# Side-chain swaps in an antibody Fv against SecB

The target was preprotein translocase subunit SecB from Bacteroidota.

Target sequence (residues named without a chain prefix): MDKIGFTLDKINTEQFAIIESSFDDCNEEFGLEASLRFGVNSENKAVISFVKFQFEQNETPFLIIEASCEFTIDKNFWNNFSKKETIIIPKGFLAHLAMITTGTTRGILHSKTDNTKFNEFLLPTINISEMINEDGEFEK

Starting Fv (heavy chain HC and light chain LC, each numbered sequentially): VH: EVTLKESGPALVKPTQTLTLTCTFSGFSADRPGLALGWIRQPPGKALEWLANIWSSDRIYYNPSLKNRLTISKDTSKNQVVLTMTNMDPVDTATYYCARDLILAIDVWGQGTMVTVSS VL: DIQMTQSPSSLSASVGDRVTITCLASEDVNSVVAWYQQKPGKAPKLLIYAANRLQSGVPSRFSGSGSGTDYTLTISSLQPEDFATYYCQQHFYPYNTFGGGTKVEIK

Here is the predicted structure of the unmutated complex.
Amino acid sequence: MDKIGFTLDKINTEQFAIIESSFDDCNEEFGLEASLRFGVNSENKAVISFVKFQFEQNETPFLIIEASCEFTIDKNFWNNFSKKETIIIPKGFLAHLAMITTGTTRGILHSKTDNTKFNEFLLPTINISEMINEDGEFEK
Amino acid sequence: EVTLKESGPALVKPTQTLTLTCTFSGFSADRPGLALGWIRQPPGKALEWLANIWSSDRIYYNPSLKNRLTISKDTSKNQVVLTMTNMDPVDTATYYCARDLILAIDVWGQGTMVTVSS
Amino acid sequence: DIQMTQSPSSLSASVGDRVTITCLASEDVNSVVAWYQQKPGKAPKLLIYAANRLQSGVPSRFSGSGSGTDYTLTISSLQPEDFATYYCQQHFYPYNTFGGGTKVEIK
Repeated sequence: MDKIGFTLDKINTEQFAIIESSFDDCNEEFGLEASLRFGVNSENKAVISFVKFQFEQNETPFLIIEASCEFTIDKNFWNNFSKKETIIIPKGFLAHLAMITTGTTRGILHSKTDNTKFNEFLLPTINISEMINEDGEFEK
Repeated sequence: EVTLKESGPALVKPTQTLTLTCTFSGFSADRPGLALGWIRQPPGKALEWLANIWSSDRIYYNPSLKNRLTISKDTSKNQVVLTMTNMDPVDTATYYCARDLILAIDVWGQGTMVTVSS
Repeated sequence: DIQMTQSPSSLSASVGDRVTITCLASEDVNSVVAWYQQKPGKAPKLLIYAANRLQSGVPSRFSGSGSGTDYTLTISSLQPEDFATYYCQQHFYPYNTFGGGTKVEIK
């Protein structure tokens, strides 16, 4: 697929939390957990991409951000994805939507932690294509 | 062993520029969530925060003094430098270097007394 | 600009007394409040961070409490070495704000 027509129509902040009680300056190490998920809205011909990041110490999150982006898909490409009972979306296209959503999530985290000391935590670049190995299958 | 040591002039004339250097050891200034900064205390008065510089190179100044303050760091020399312009006798104080973490200032230098007089 | 209003500005107490010092923030500071002890001629020393966590090496008679805008430092049984000036500090916003201090004197 060389080019799929779509429009970014909506951005939501799904979760945001600063959990200072789970953070300790004495521990110089922290981890980052990333997760992706997708949904579809068949009536609107839309794909919704969700990206969540958790900064953790001792497997306990101290900073959480999840954002979503809703993309309306051009009807010709939507019809090509539609099967009798399912929608099948190519993994390369899902990875593209997740990359856009990751950049959006990075910006939201920066803005939400602005004017706090937790603004020191930035999302690194991550390899989204390695996180999505299969075409997405969704029920209509 | 974490240490912070302030150095600079003990006496400054009104209108001159004060330059203070903090030499630190025992930790990495590149650690995420770490800053180095300055606090002052006039004799017999409360603590007043001045500035810090984060490992991210983000800088914050006391809003009431920001036009007079410049902070910089040289991690190759383990130093943080504060410059304060247009000194006045009311700026007479002990100046502390400090390590500023996410939740608190956990280490303070012993301070250096700066007197501003003609 | 965040203000930290500390009270009382001074108090007199006897060895063995329970002492409480309060600090009011002008805005919610997300429980990121520190307490410092300062003896004459010395640098401040961290006692409590994140409102209620005791710094390593600080005696257990010191404790902190509070949330939102209201914070308290408690010394459960005052000792001779505890006569000092105490400062609260909000540490949530990037420009640190100290309270005005509380001088604890011998009665």

All structures, and all judgments of whether a swap raised, lowered or preserved binding, were computed rather than measured.

## Trial 1: HC G33L/LC Y95R

In the prediction, HC G33L/LC Y95R seemed to help binding. HC Gly33, in CDR-H1, had only grazed the target's Asp25, whereas leucine packed against Phe30, Glu120 and Phe121. LC position 95, in CDR-L3, hardly reached Asn115 as either tyrosine or arginine. New hydrophobic contact with the phenylalanines was the likelier explanation, although neither swap was tested alone. Both were carried forward in the running best.

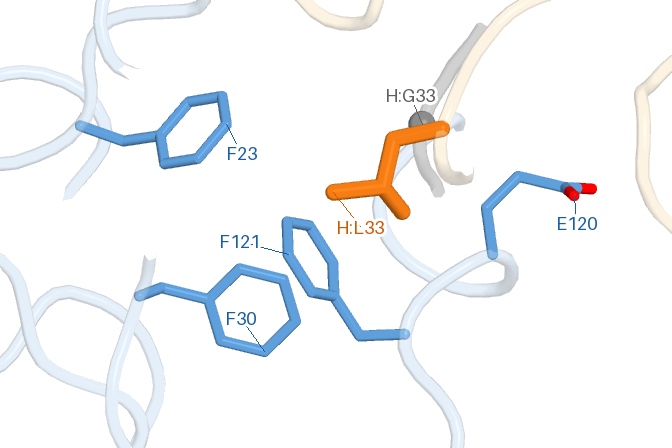
HC G33L, with the old residue in gray, the new side chain in orange and target Phe23, Phe30, Glu120 and Phe121 in blue. These views use one predicted model apiece and draw its polar contacts as dashes; some don't hold up in repeat predictions, and the text doesn't count them.

## Trial 2: HC L33D/LC S31H

Per the model, HC L33D/LC S31H probably lowered affinity relative to the running best. HC Asp33 still touched Phe121 but lost Phe30 and Glu120, and it placed a negative charge near Asp25. In CDR-L1, LC His31 made more contact with Glu20 than serine had, while LC Asn30 lost its hydrogen bond to that residue. Charge repulsion and poorer packing may both have contributed, and the pair was dropped.

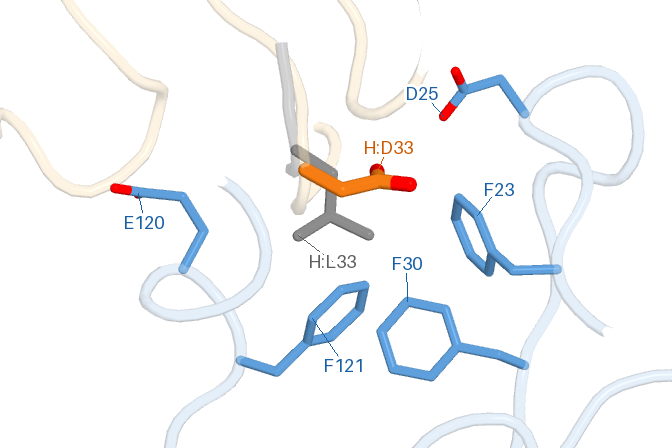
HC L33D with target Phe23, Asp25, Phe30, Glu120 and Phe121.

## Trial 3: LC Y49H/LC H91D

With LC Y49H/LC H91D in place, the modelled Fv plausibly bound worse. LC Asp91 in CDR-L3 gained a salt bridge to Lys117, as did HC Asp100. However, histidine at framework position LC 49 lost the tyrosine's hydrogen bond and packing with Asp24, and the LC Tyr93 backbone lost its hydrogen bond to Lys117. These losses may have outweighed the new charge pairing. Neither swap was kept.

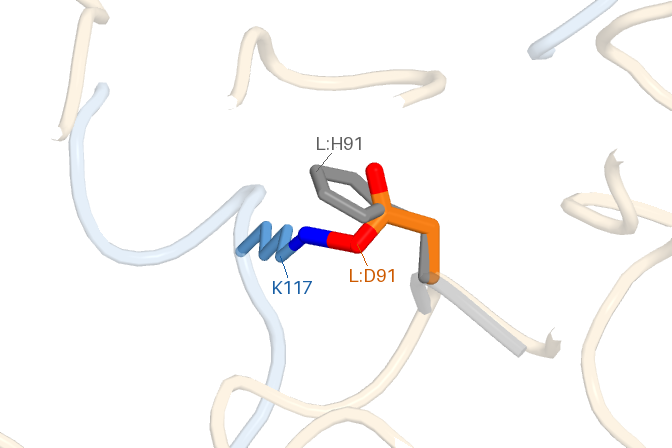
LC H91D with target Lys117.

## Trial 4: LC P94V

LC P94V was expected to improve binding. Proline had rested against Asn115 and Thr116, but it has no backbone NH to donate. Valine kept those CDR-L3 contacts, reached Lys117 and formed a backbone-to-backbone hydrogen bond with Asn115, while LC Tyr93 settled against Thr116. The new bond probably helped offset losses elsewhere, including the contact of LC Tyr49 with Asp24. The swap joined the running best.

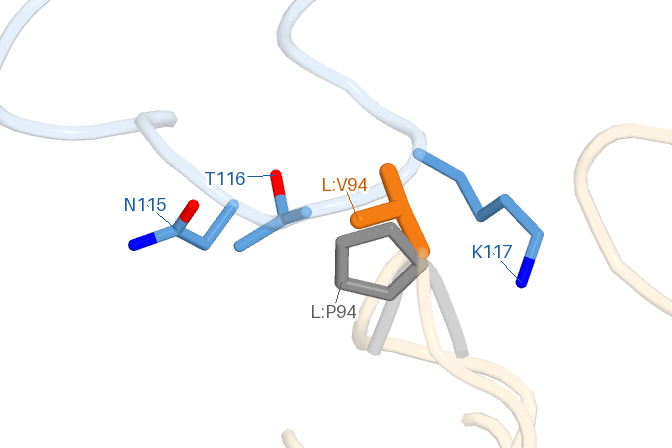
LC P94V with target Asn115, Thr116 and Lys117.

## Trial 5: LC H91N

LC H91N seemed to help predicted binding. Like histidine, asparagine lay against Lys117 and hydrogen-bonded to it through the backbone, but it added a side-chain hydrogen bond. An amide oxygen is a good acceptor for lysine's ammonium group, which may explain the gain. LC Asn30 also picked up contact with Ile18. This design became the running best.

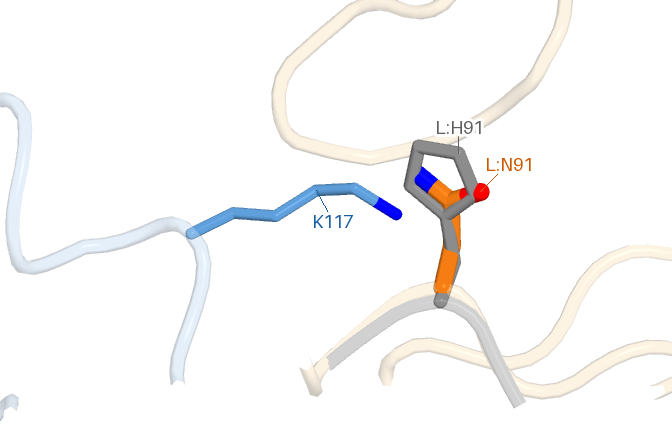
LC H91N with target Lys117.

## Trial 6: HC I102L

According to the model, HC I102L probably reduced affinity. In CDR-H3, isoleucine had nestled among Phe23, Lys117, Phe118 and Phe121. Leucine kept the aromatic contacts and the backbone hydrogen bond to Asp25 but no longer met Lys117, which also lost its bond to LC Tyr93. Since these side chains are isomers, the branching position apparently mattered. Isoleucine stayed.

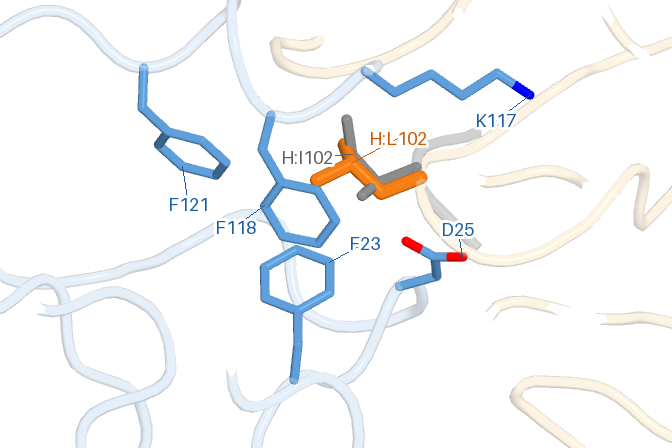
HC I102L with target Phe23, Asp25, Lys117, Phe118 and Phe121.

## Trial 7: LC F92V

With LC F92V, the Fv plausibly bound far worse in the prediction. The phenylalanine ring in CDR-L3 had spanned Ile18, Thr116 and Phe118. Valine preserved the backbone pairing with Lys117 but packed only against Phe118, and the neighbouring LC Tyr93 lost its bond to Lys117. Valine was probably too short to cover this patch, and it was discarded.

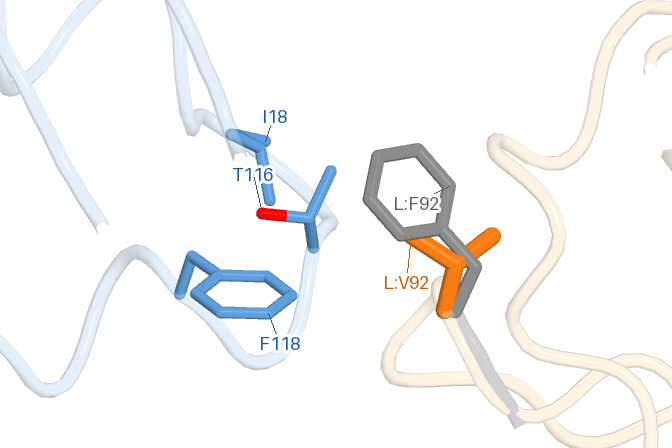
LC F92V with target Ile18, Thr116 and Phe118.

## Trial 8: HC S56N/HC L101R

HC S56N/HC L101R was expected to weaken binding. In CDR-H2, HC Asn56 hydrogen-bonded to Glu120 as serine had. In CDR-H3, HC Arg101 kept leucine's contact with Asp25, added a salt bridge to it and reached Cys26. However, HC Ile102 lost its backbone hydrogen bond to Asp25, and HC Leu33 lost contact with Glu120. The salt bridge may not have repaid those losses. The running best was unchanged.

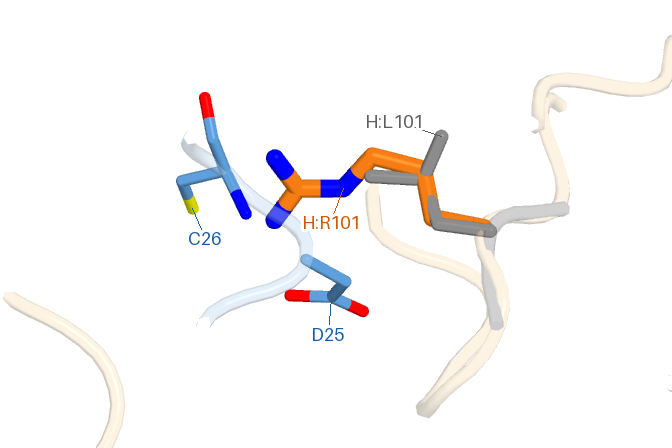
HC L101R with target Asp25 and Cys26.

## Trial 9: HC L103H/LC S31F

HC L103H/LC S31F seemed to hurt computed binding severely. HC His103 in CDR-H3 retained leucine's contacts with Phe23 and Asp25 and added hydrogen bonds to Glu20 and Asp25. LC Phe31 lay against Glu20, as serine did in the running best. Meanwhile, LC Asn30 lost its Ile18 packing and Glu20 hydrogen bond, and LC Tyr93 its Lys117 bond. Crowding around Glu20 by either swap was a possible cause, and both were dropped.

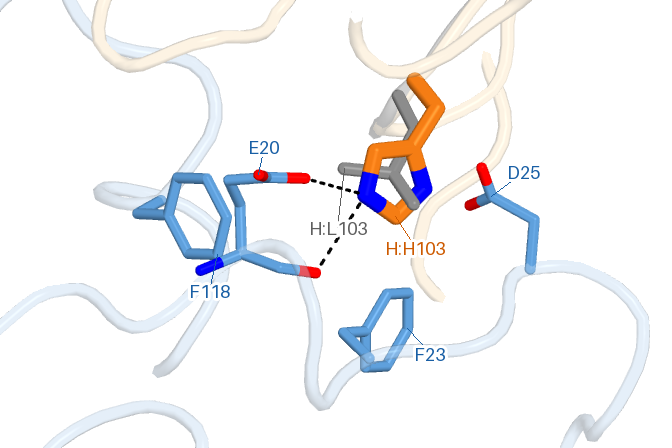
HC L103H with target Glu20, Phe23, Asp25 and Phe118.

## Trial 10: LC N52S/LC V94P

Per the model, LC N52S/LC V94P probably lowered affinity sharply. LC position 52, in CDR-L2, made no lasting target contact with either side chain. Restoring LC Pro94 removed the backbone hydrogen bond to Asn115, and LC Tyr93 lost its Thr116 packing and Lys117 bond. Together with trial 4, this pointed to proline as the likely cause. Neither swap was carried forward.

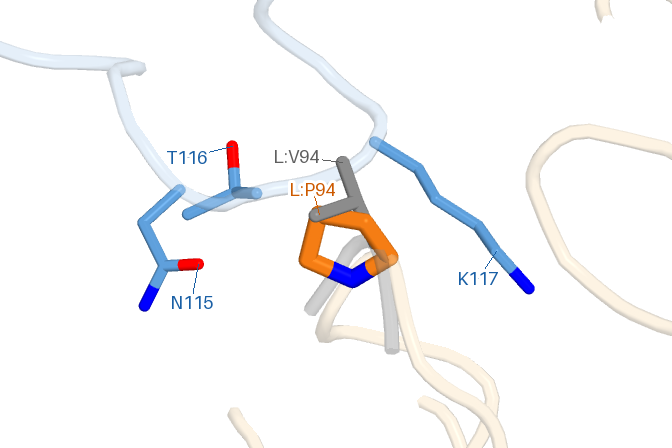
LC V94P with target Asn115, Thr116 and Lys117.

## Trial 11: LC S31G/LC F92L

Carrying LC S31G/LC F92L, the modelled Fv plausibly bound worse. LC Gly31 gave up most of serine's contact with Glu20. LC Leu92 still covered Thr116 and Phe118 but fell short of Ile18. The drop was milder than with LC Val92, consistent with leucine covering more of the patch, though the glycine's share could not be separated. The pair was set aside.

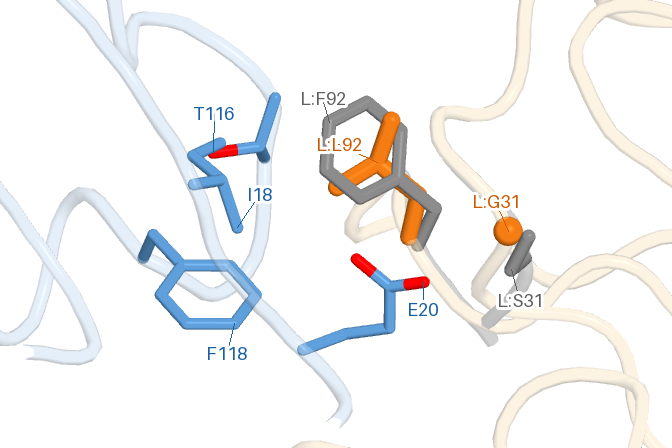
LC F92L and LC S31G with target Ile18, Glu20, Thr116 and Phe118.

## Trial 12: HC D100Y

HC D100Y was expected to weaken binding. In the running best, this CDR-H3 aspartate formed a salt bridge with Lys117, which tyrosine merely brushed. The lysine also lost packing from LC Asn91 and hydrogen bonds from LC Tyr93 and LC Asn96. The negative charge probably helped hold Lys117 among its light-chain partners, and aspartate was retained.

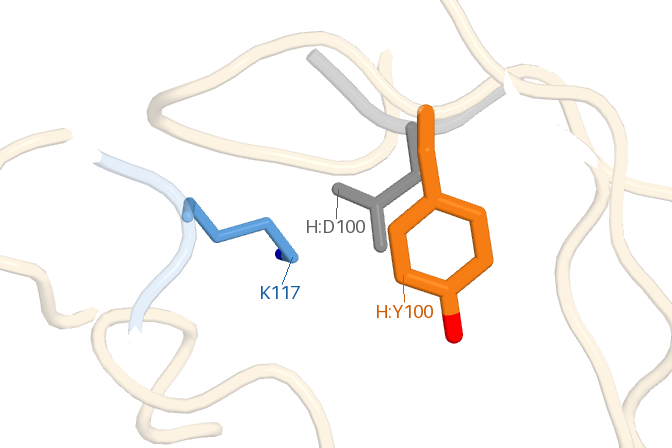
HC D100Y with target Lys117.

## Trial 13: LC F92D

LC F92D seemed to hurt predicted binding greatly. Aspartate kept the backbone pairing with Lys117 but lost all the ring's packing against Ile18, Thr116 and Phe118, and it brought a negative charge close to Glu20. LC Asn30 also let go of Ile18 and Glu20. Repulsion probably compounded the loss of hydrophobic cover. Phenylalanine stayed.

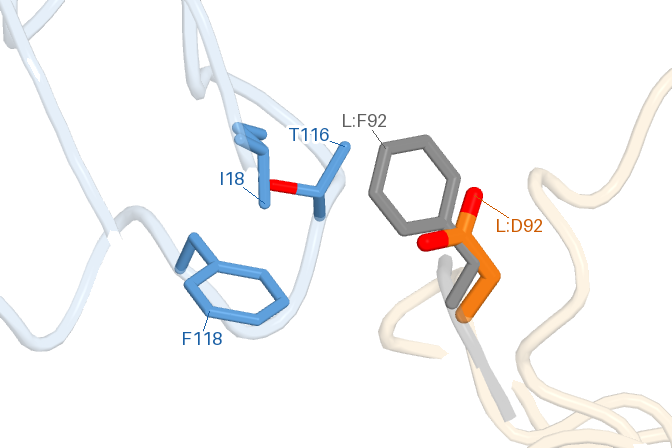
LC F92D with target Ile18, Thr116 and Phe118.

## Trial 14: LC S31A

By the model's estimate, LC S31A probably did not alter affinity appreciably. Alanine rested against Glu20 just as serine had, suggesting that the hydroxyl contributed little. The running best kept its serine.

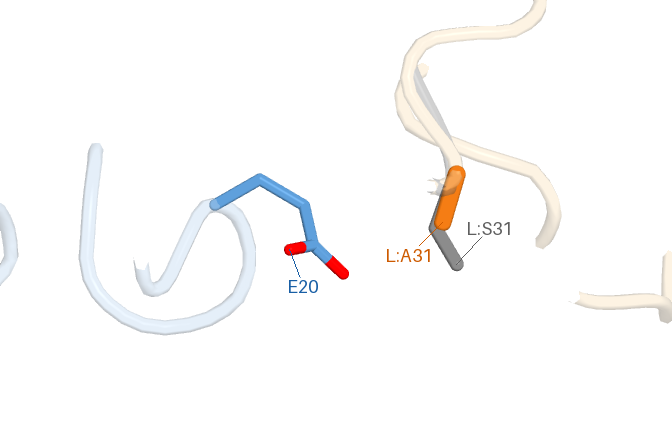
LC S31A with target Glu20.

## Trial 15: HC L33I

With HC L33I in place, predicted binding was plausibly worse. Leucine in the running best touched Phe23 as well as Phe30, Glu120 and Phe121, but isoleucine missed Phe23. Losses elsewhere included the HC Ile102 backbone bond to Asp25. Branching nearer the backbone apparently fitted less well here, the reverse of the preference at HC 102. Leucine was retained.

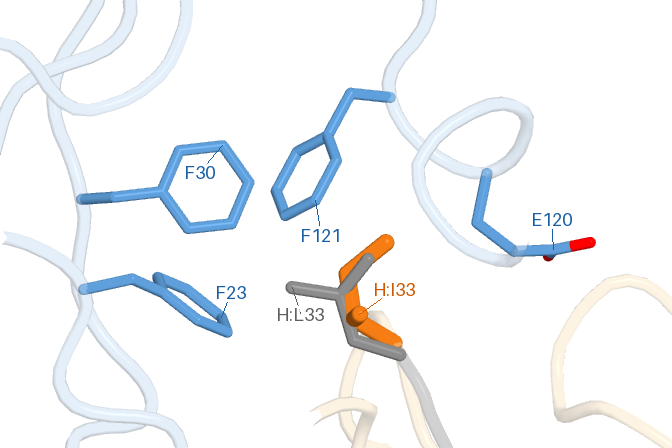
HC L33I with target Phe23, Phe30, Glu120 and Phe121.

## Trial 16: LC S31D

LC S31D was expected to leave binding about as it was. Aspartate preserved serine's packing against Glu20 while bringing like charges together. The contacts did not explain why this carried no evident cost. The running best was unchanged.

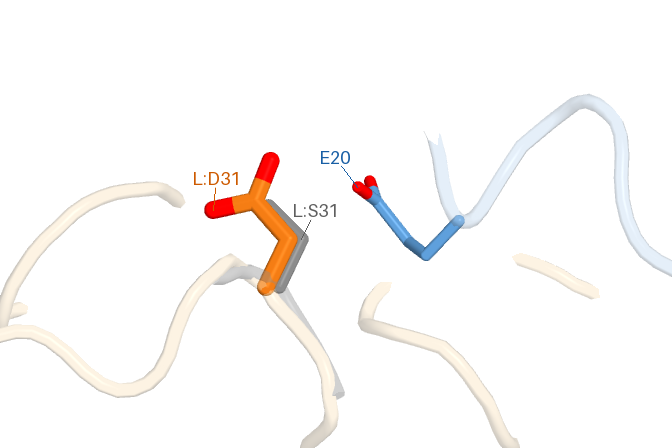
LC S31D with target Glu20.

## The final design and what SecB wants from a binder

The overall best design carried HC G33L/LC H91N/LC P94V/LC Y95R. It was predicted to bind far better than the starting Fv, and its interface was modelled with confidence.

Final sequence: VH: EVTLKESGPALVKPTQTLTLTCTFSGFSADRPLLALGWIRQPPGKALEWLANIWSSDRIYYNPSLKNRLTISKDTSKNQVVLTMTNMDPVDTATYYCARDLILAIDVWGQGTMVTVSS VL: DIQMTQSPSSLSASVGDRVTITCLASEDVNSVVAWYQQKPGKAPKLLIYAANRLQSGVPSRFSGSGSGTDYTLTISSLQPEDFATYYCQQNFYVRNTFGGGTKVEIK

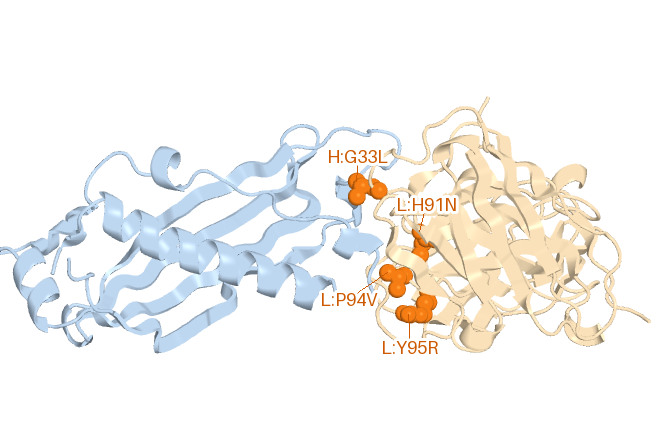
The final complex, with SecB in pale blue, the Fv in pale orange and side chains that differ from the start as orange spheres.

The predictions favored surrounding the target's Lys117 with a negative charge at HC 100, asparagines at LC 91 and LC 96, and the backbone of LC 91 to 93. Beside these, LC Val94 supplied a backbone NH for Asn115.

They also favored closely fitted hydrophobic side chains: leucine at HC 33 and isoleucine at HC 102 against the target's phenylalanines, and phenylalanine at LC 92 across Ile18, Thr116 and Phe118. Designs keeping leucine at HC 101 and HC 103, beside Asp25, fared better, although replacements were tried only in pairs. The salt bridges from HC Arg31 to Glu28 and HC Arg58 to Glu120 went untested, while LC 31 tolerated serine, alanine or aspartate.

The predictions argued against proline at LC 94, smaller or acidic residues at LC 92, tyrosine at HC 100, exchanging leucine and isoleucine at HC 33 or HC 102, and probably aspartate at HC 33. An added salt bridge or side-chain hydrogen bond did not improve predicted binding in designs that also lost a backbone bond to Asp25 or Lys117.